# Designing a minibinder against a cAMP regulatory protein

The target was a cAMP regulatory protein from Betaproteobacteria, possibly a single domain of it. Its site combined a largely hydrophobic helical surface, bordered by charged residues, with neighbouring strands.

Target sequence: METVRFLQQQPLFGGVGDAATQAIMQLMRPQEFAAGEVIVHEGDDGDSLFVICSGTVEVLKACPTAADPLGKRIAVLGVGDVFGEMELIDMQHRSASIRTLEPVRVLALDNGSLFRVYESDPPTFTLIVMNLARELSRRLRCIDDLAVRSPGTAAPATSD

Starting minibinder, 88 residues: MKEEIKELIEDAIDQIKKMIKRLEAMEDSEENRENIEYLEKELKRLERFRKEMDEGHNGDDFSYDVLIEIVQVLFFLYIASLVLAARQ

Predicted complex (target, then binder):
């Protein structure tokens, strides 16, 4: 069972108080996946975001030249990382596939639950969305920094 | 809040311009043209949000709309950057 302290240490919950974090955690569902399991398929409709509590997953993007039917690995995500977030915000189709590299535990938050947060605690909802933007900006800059240092090498999110 | 959103708008605008330049330098393709078109539309929207914030618009609905647009664009840029890096 993940704790409020664990969630508060994750980027998505930065600045979110104890009571608000606990309320959101009560709306989340724990899920477990075996190694090699596909949690999200590219192109599918999604209705949940996931916070990784243990284990690692790979992000795969369709690529005609890839040997893997799901495509080429473009990132690896670990404990504390979030995936599936765009469906929470905008109801878009999944942009990439997510497959586990080892046994994985996640906390899932569906769109209906996030809508409850928006309705009952708009400042907390706004903070979560702002934290998501900050994390995406940080990840993007990290890719750019590695490209400057080592032109032609894969981004850090694609390294094993 | 207002200052933090302005910083995110400026960062997103900067990242959009960088990606457009990168895509323009690559071989012409329908995918690259579509991505450039999308990014040019988003750039105009974010420049409009920046101007409206400077003019004192800062209602809750406006701030939420701005933040959602920023997340959408940053996510697009993040995935695009990962794909381009993986092609190396």
């Amino acid at each position: 069972m993940e704790t409020v302290r664990f969630l508060q240490q994750q980027p998505l919950f930065g600045g979110v108080g104890d009571a608000a974090t606990q309320a959101i955690m009560q709306l989340m569902r724990p899920q477990e996946f075996a190694a090699g399991e596909v949690i999200v398929h590219e192109g599918d409709d999604g209705d949940s975001l996931f916070v990784i509590c243990s284990g690692t997953v790979e992000v795969l993007k369709a690529c005609p030249t890839a040997a893997d039917p799901l495509g080429k690995r473009i990132a690896v995500l670990g404990v504390g990382d979030v995936f599936g977030e765009m469906e929470l915000i905008d109801m878009q189709h999944r942009s990439a596939s997510i497959r586990t590299l080892e046994p994985v535990r996640v906390l899932a938050l569906d769109n209906g639950s996030l809508f409850r947060v928006y309705e009952s605690d708009p400042p907390t909802f706004t903070l979560i969305v702002m934290n998501l933007a900050r994390e995406l900006s940080r990840r993007l800059r990290c890719i750019d920094d590695l490209a400057v240092r080592s032109p032609g090498t894969a981004a850090p999110a694609t390294s094993d | 809040m207002k200052e933090e959103i302005k910083e995110l708008i400026e960062d997103a605008i900067d990242q959009i311009k960088k990606m457009i330049k990168r895509l323009e330098a690559m071989e012409d393709s329908e995918e690259n043209r579509e991505n450039i078109e999308y990014l040019e539309k988003e750039l105009k929207r974010l420049e409009r949000f920046r101007k409206e914030m400077d003019e004192g618009h800062n209602g809750d609905d406006f701030s939420y709309d701005v933040l959602i647009e920023i997340v959408q664009v940053l996510f697009f840029l993040y995935i695009a950057s990962l794909v381009l890096a993986a092609r190396q």

All structures and binding effects described here were computed, and none was measured.

Binder helix 3 made most of the starting interface, running from target F125 past I89 and L136 to the strand bearing K72 and I74. Binder helix 1 lay along the target helix carrying M130, R134 and R141. Each variant was compared with its parent, the best design up to that point.

1. Q15->L changed a helix 1 glutamine that rested against target L140. Following the mutation, the complex was predicted to be about equally stable, and the parent was kept. The leucine touched target S137, L140 and R141, and binder D14 gained a salt bridge to R141, but these additions brought no evident advantage.

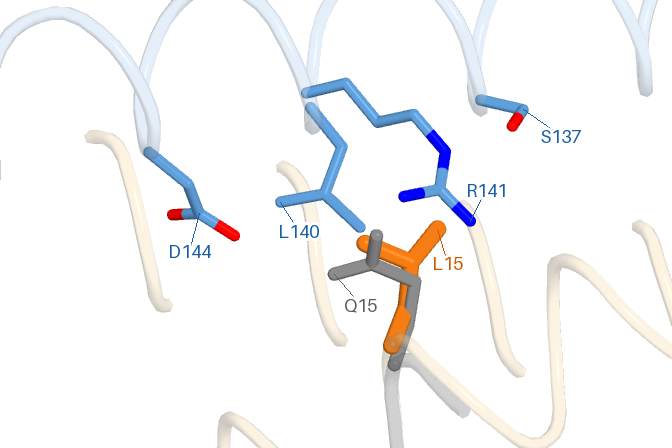
Q15->L beside target S137, L140, R141 and D144, with the old side chain gray, the new one orange and target residues blue. Here and below, any dashes link polar atoms that lie close in one sampled model; the text follows the consensus of the predictions, so the two can differ.

2. E4->L, Q72->T and A86->V altered residues with polar contacts: a salt bridge to target R134, a hydrogen bond to target D90 and a backbone hydrogen bond to target K72, respectively. Relative to the parent, the combination was predicted to be detrimental to binding and was dropped. The new side chains retained some packing, but all of those polar links disappeared. Their loss probably mattered, although no single mutation could be blamed.

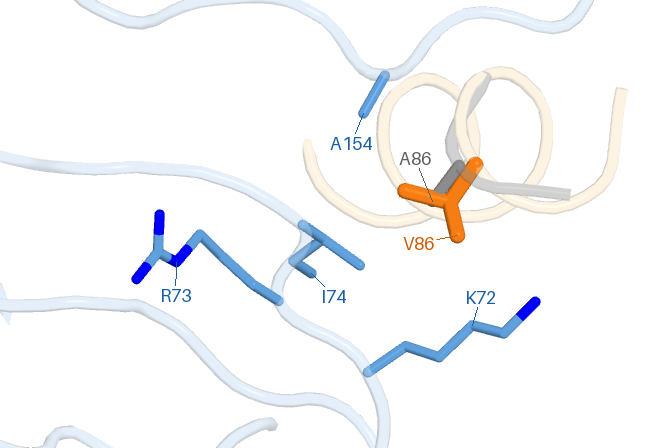
A86->V with target K72, R73, I74 and A154.

3. A85->K replaced an alanine late in helix 3 that grazed target T153, A154 and A155. Modelled with the target, the variant seemed no different as a binder, so the parent stayed. The lysine only brushed target I143 and L146, and binder V83 lost contact with target I74. Position 85 appeared too peripheral to matter much.

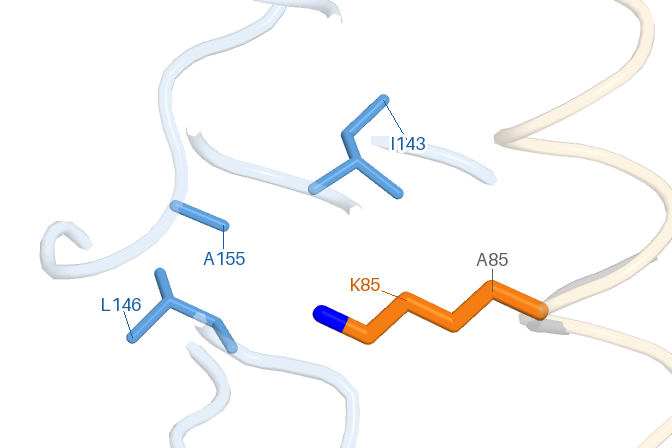
A85->K near target I143, L146 and A155.

4. L82->E changed a helix 3 leucine lying against target I74, A75 and I143. After this mutation, the computed complex was less stable, and leucine was retained. Glutamate still reached target I74 and I143 but lost A75, while binder L8 and I79 gained contacts with target M130 and I74, respectively. The likely cost was stripping water from a carboxylate among nonpolar neighbours.

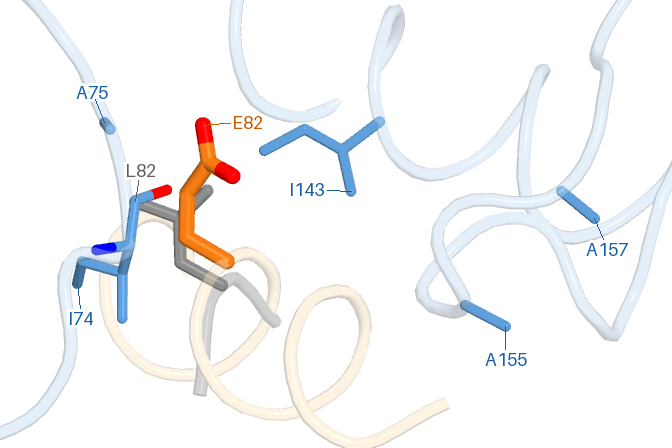
L82->E with target I74, A75, I143, A155 and A157.

5. E4->R, V83->A and Q88->K changed the partner of target R134, a helix 3 valine against target K61 and I74, and the terminal residue against target G152. The model made this set strongly detrimental to binding, and it was discarded. Binder R4 still touched target M130 but brought positive charge near R134. Binder A83 had no lasting contact, and K88 merely skimmed target P151. Repulsion and lost packing may both have contributed.

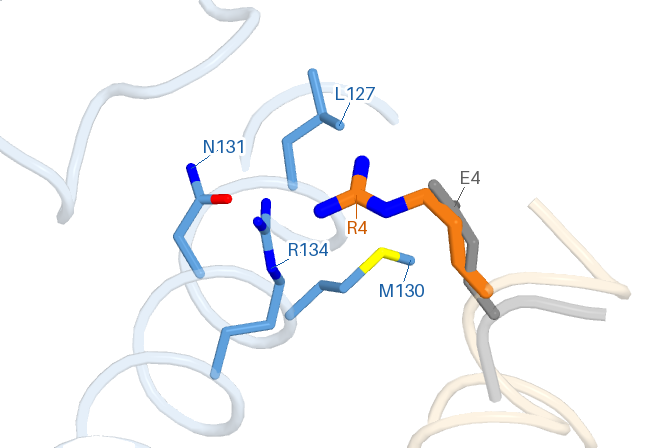
E4->R with target L127, M130, N131 and R134.

6. Q72->E, F75->K and L82->I all lay in helix 3. The glutamine had hydrogen-bonded to target D90, the phenylalanine had nestled among target E85, M86, S95 and L136, and the leucine had met target I74, A75 and I143. The modelled variant appeared a weaker binder and was set aside. Binder E72 faced the like-charged target D90, while K75 hydrogen-bonded to the backbone of target M86 but lost E85 and S95. Binder I82 touched target K61 and I74 as binder V83 lost both, and A86 lost its backbone hydrogen bond. Repulsion, removal of the ring and disturbed strand contacts were all plausible causes.

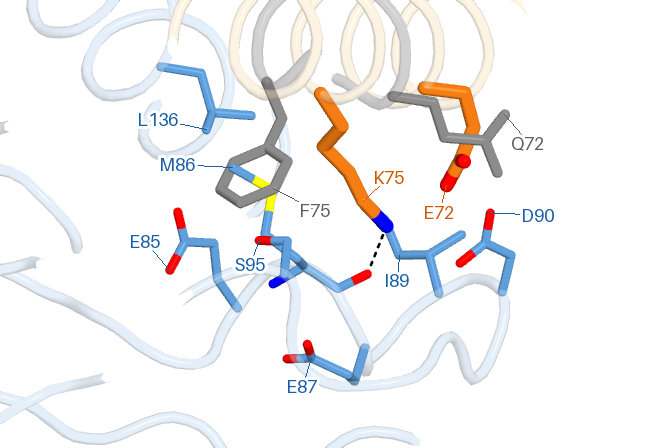
F75->K and Q72->E with target E85, M86, E87, I89, D90, S95 and L136.

7. Q72->R, L74->A and Y78->I changed helix 3 residues that had contacted target M86 and D90, A133 and L136, and R139 and I143, respectively. Following these mutations, the complex was predicted to be far less stable, and the parent remained. The variant could not be placed reliably on the target, so its contacts were unknown. Shrinking two central side chains may have removed important packing.

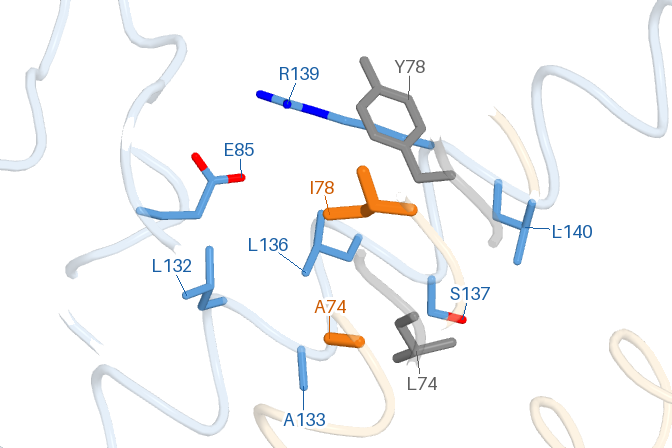
Y78->I and L74->A, laid onto the parent's pose, with target E85, L132, A133, L136, S137, R139 and L140.

8. A25->S, F75->Y and Y78->R altered a helix 1 alanine without lasting target contact, the ring beside target M86 and S95, and the ring against target R139 and I143. Together they were expected to harm binding relative to the parent and were not kept. Binder S25 stayed uninvolved, while Y75 preserved its packing and hydrogen-bonded to target S95. Binder R78 formed a salt bridge with target E85 but sat close to R139, whose like charge may have outweighed the new bonds.

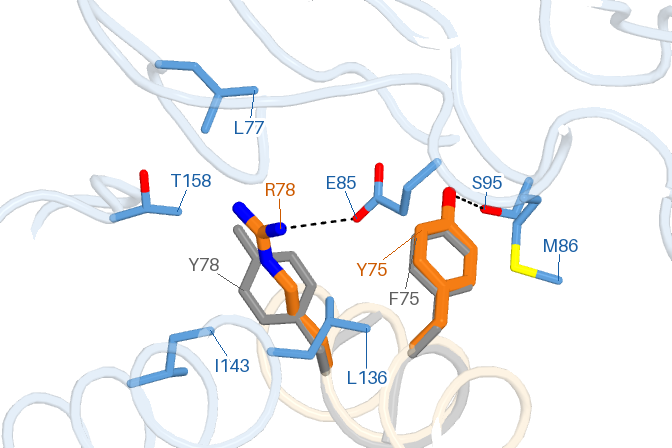
Y78->R and F75->Y with target L77, E85, M86, S95, L136, I143 and T158.

9. E4->I, Q72->M and Y78->F removed polar groups from residues contacting target R134, D90 and R139, respectively. Modelled in the complex, the variant seemed a much weaker binder and was dropped. Binder I4 touched target M130 and R134 without a salt bridge, M72 lay against target I89 with no bond to D90, and F78 met target L136, R139 and I143. Binder F75 and A86 also lost packing against target S95 and K72, respectively. Hydrophobic contact apparently did not make up for the missing polar interactions.

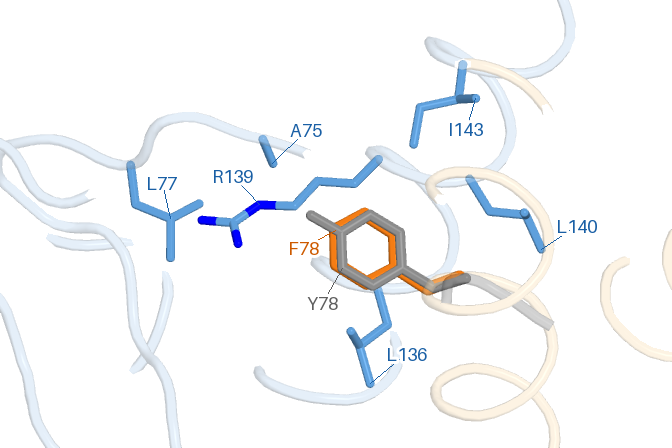
Y78->F with target A75, L77, L136, R139, L140 and I143.

10. Q88->S shortened the binder's last residue, which lay against target G152. With serine there, the computed complex was about as stable as before, and the parent stood. The serine only grazed G152, suggesting that this contact contributed little.

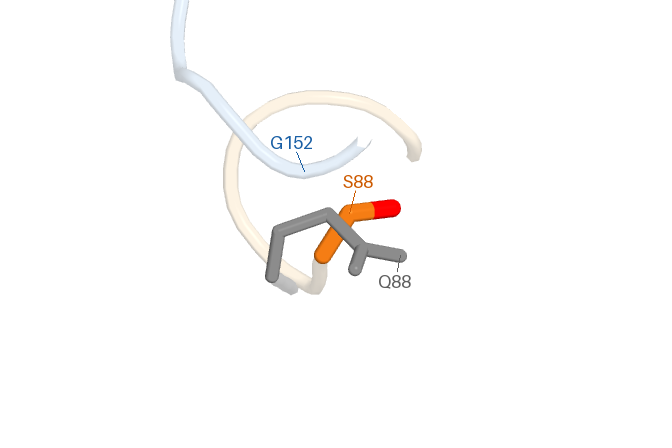
Q88->S near target G152.

11. L67->F enlarged a helix 3 residue touching target M130. The mutation was predicted to be neutral for binding and was not adopted. The ring reached target F125, T126 and V129, and binder Y64 gained contact with target L114 and a hydrogen bond to the N111 backbone. However, binder I68, V71 and F75 lost target I89, A133 and S95, respectively, so gains and losses may have cancelled.

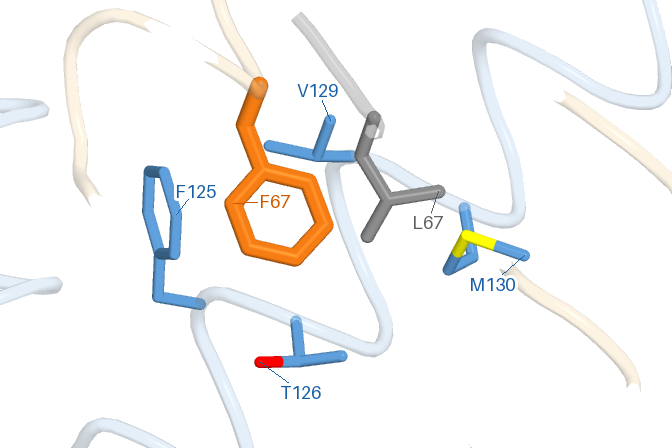
L67->F with target F125, T126, V129 and M130.

12. E4->Y, A85->G and A86->Q changed the partner of target R134, an alanine skimming the target's tail, and an alanine against target K72 and I74. The modelled variant looked a far weaker binder, so the parent was kept. Binder Y4 hydrogen-bonded to target R134 in place of the salt bridge, G85 had no steady contact, and Q86 preserved the alanine's contacts. Binder K18 gained a salt bridge to target D144. Losing the charge at position 4 and placing flexible glycine in a helix were both possible costs.

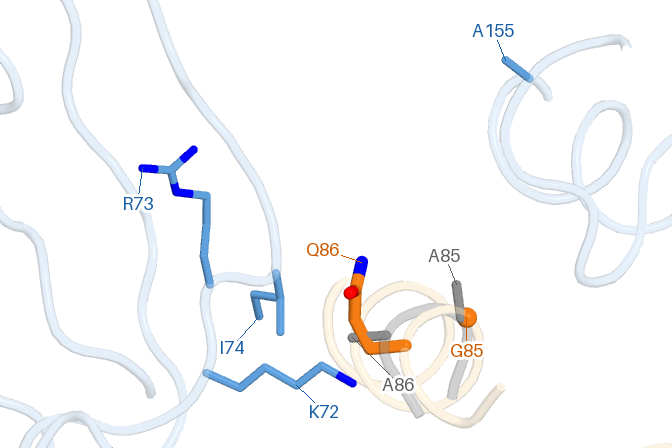
A86->Q and A85->G with target K72, R73, I74 and A155.

13. Y64->L replaced a tyrosine early in helix 3 that touched target F125. Following this mutation, the complex was predicted to be more stable, and the variant became the parent. Leucine kept target F125 and added Y118, T126 and V129. The smaller, branched side chain probably fitted this mostly nonpolar patch more closely.

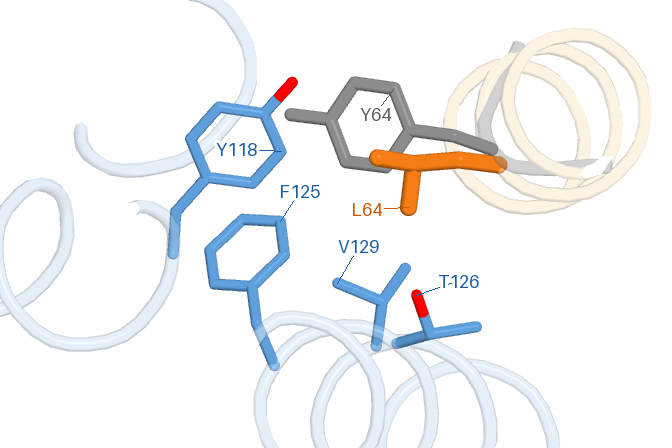
Y64->L with target Y118, F125, T126 and V129.

14. Q72->R, Y78->W and L82->A were made in the parent carrying L64. There, the glutamine touched target M86 and hydrogen-bonded to D90, the tyrosine met target L136, R139, L140 and I143, and the leucine met target I74, A75 and I143. The set was predicted to benefit binding, and all three mutations were carried forward. Binder R72 formed a salt bridge with target D90, W78 lay against target R139 and I143, and A82 touched only target I74. Charge pairing may have helped, and alanine may have left room for tryptophan one helical turn away. Neither idea was tested alone, and Q72->R had also appeared in variant 7, which fared far worse than its parent.

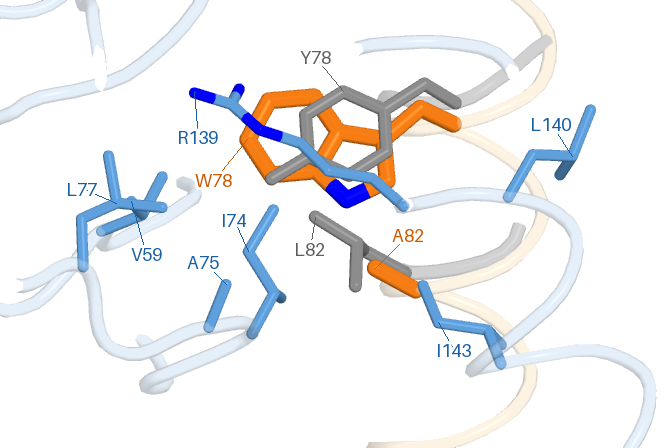
Y78->W and L82->A with target V59, I74, A75, L77, R139, L140 and I143.

15. E4->D shortened the helix 1 glutamate that touched target M130 and paired with R134. Modelled with the target, the variant seemed to bind about as well as the parent, which was retained. Aspartate kept both interactions, suggesting that charge mattered more here than length.

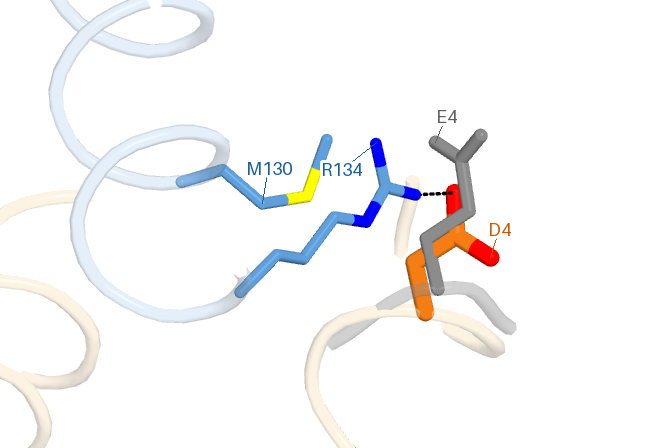
E4->D with target M130 and R134.

The best design overall was variant 14, carrying Y64->L, Q72->R, Y78->W and L82->A. It was predicted to bind better than the starting design, and its interface was modelled with confidence.

Final sequence: MKEEIKELIEDAIDQIKKMIKRLEAMEDSEENRENIEYLEKELKRLERFRKEMDEGHNGDDFSLDVLIEIVRVLFFLWIASAVLAARQ

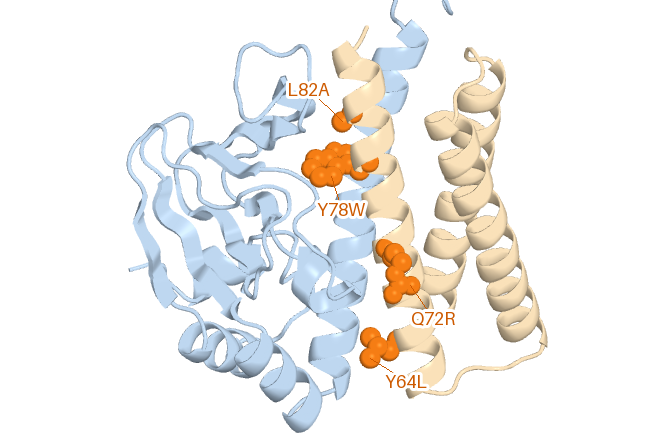
The whole final complex, with the target pale blue, the binder pale orange and side chains differing from the start as orange spheres.

The predictions favored a hydrophobic face on binder helix 3, with leucine at 64 as the only gain traced to a single mutation. Binder V71, L74 and F75 formed the centre around target L136, though none was varied alone. Tryptophan at 78 and alanine at 82 were favored together with arginine at 72, opposite target D90. On helix 1, either acidic residue at 4 suited target R134, while the unchanged binder D11 paired with target R141. Single mutations at binder positions 15, 67, 85 and 88 made little difference.

The predictions disfavored glutamate at binder position 82. With less certainty, because the mutations came in groups, they also argued against removing the acid at 4, losing the polar link to target D90, giving up the leucine at 74 or the rings at 75 and 78, and placing like charges beside target D90, R134 or R139.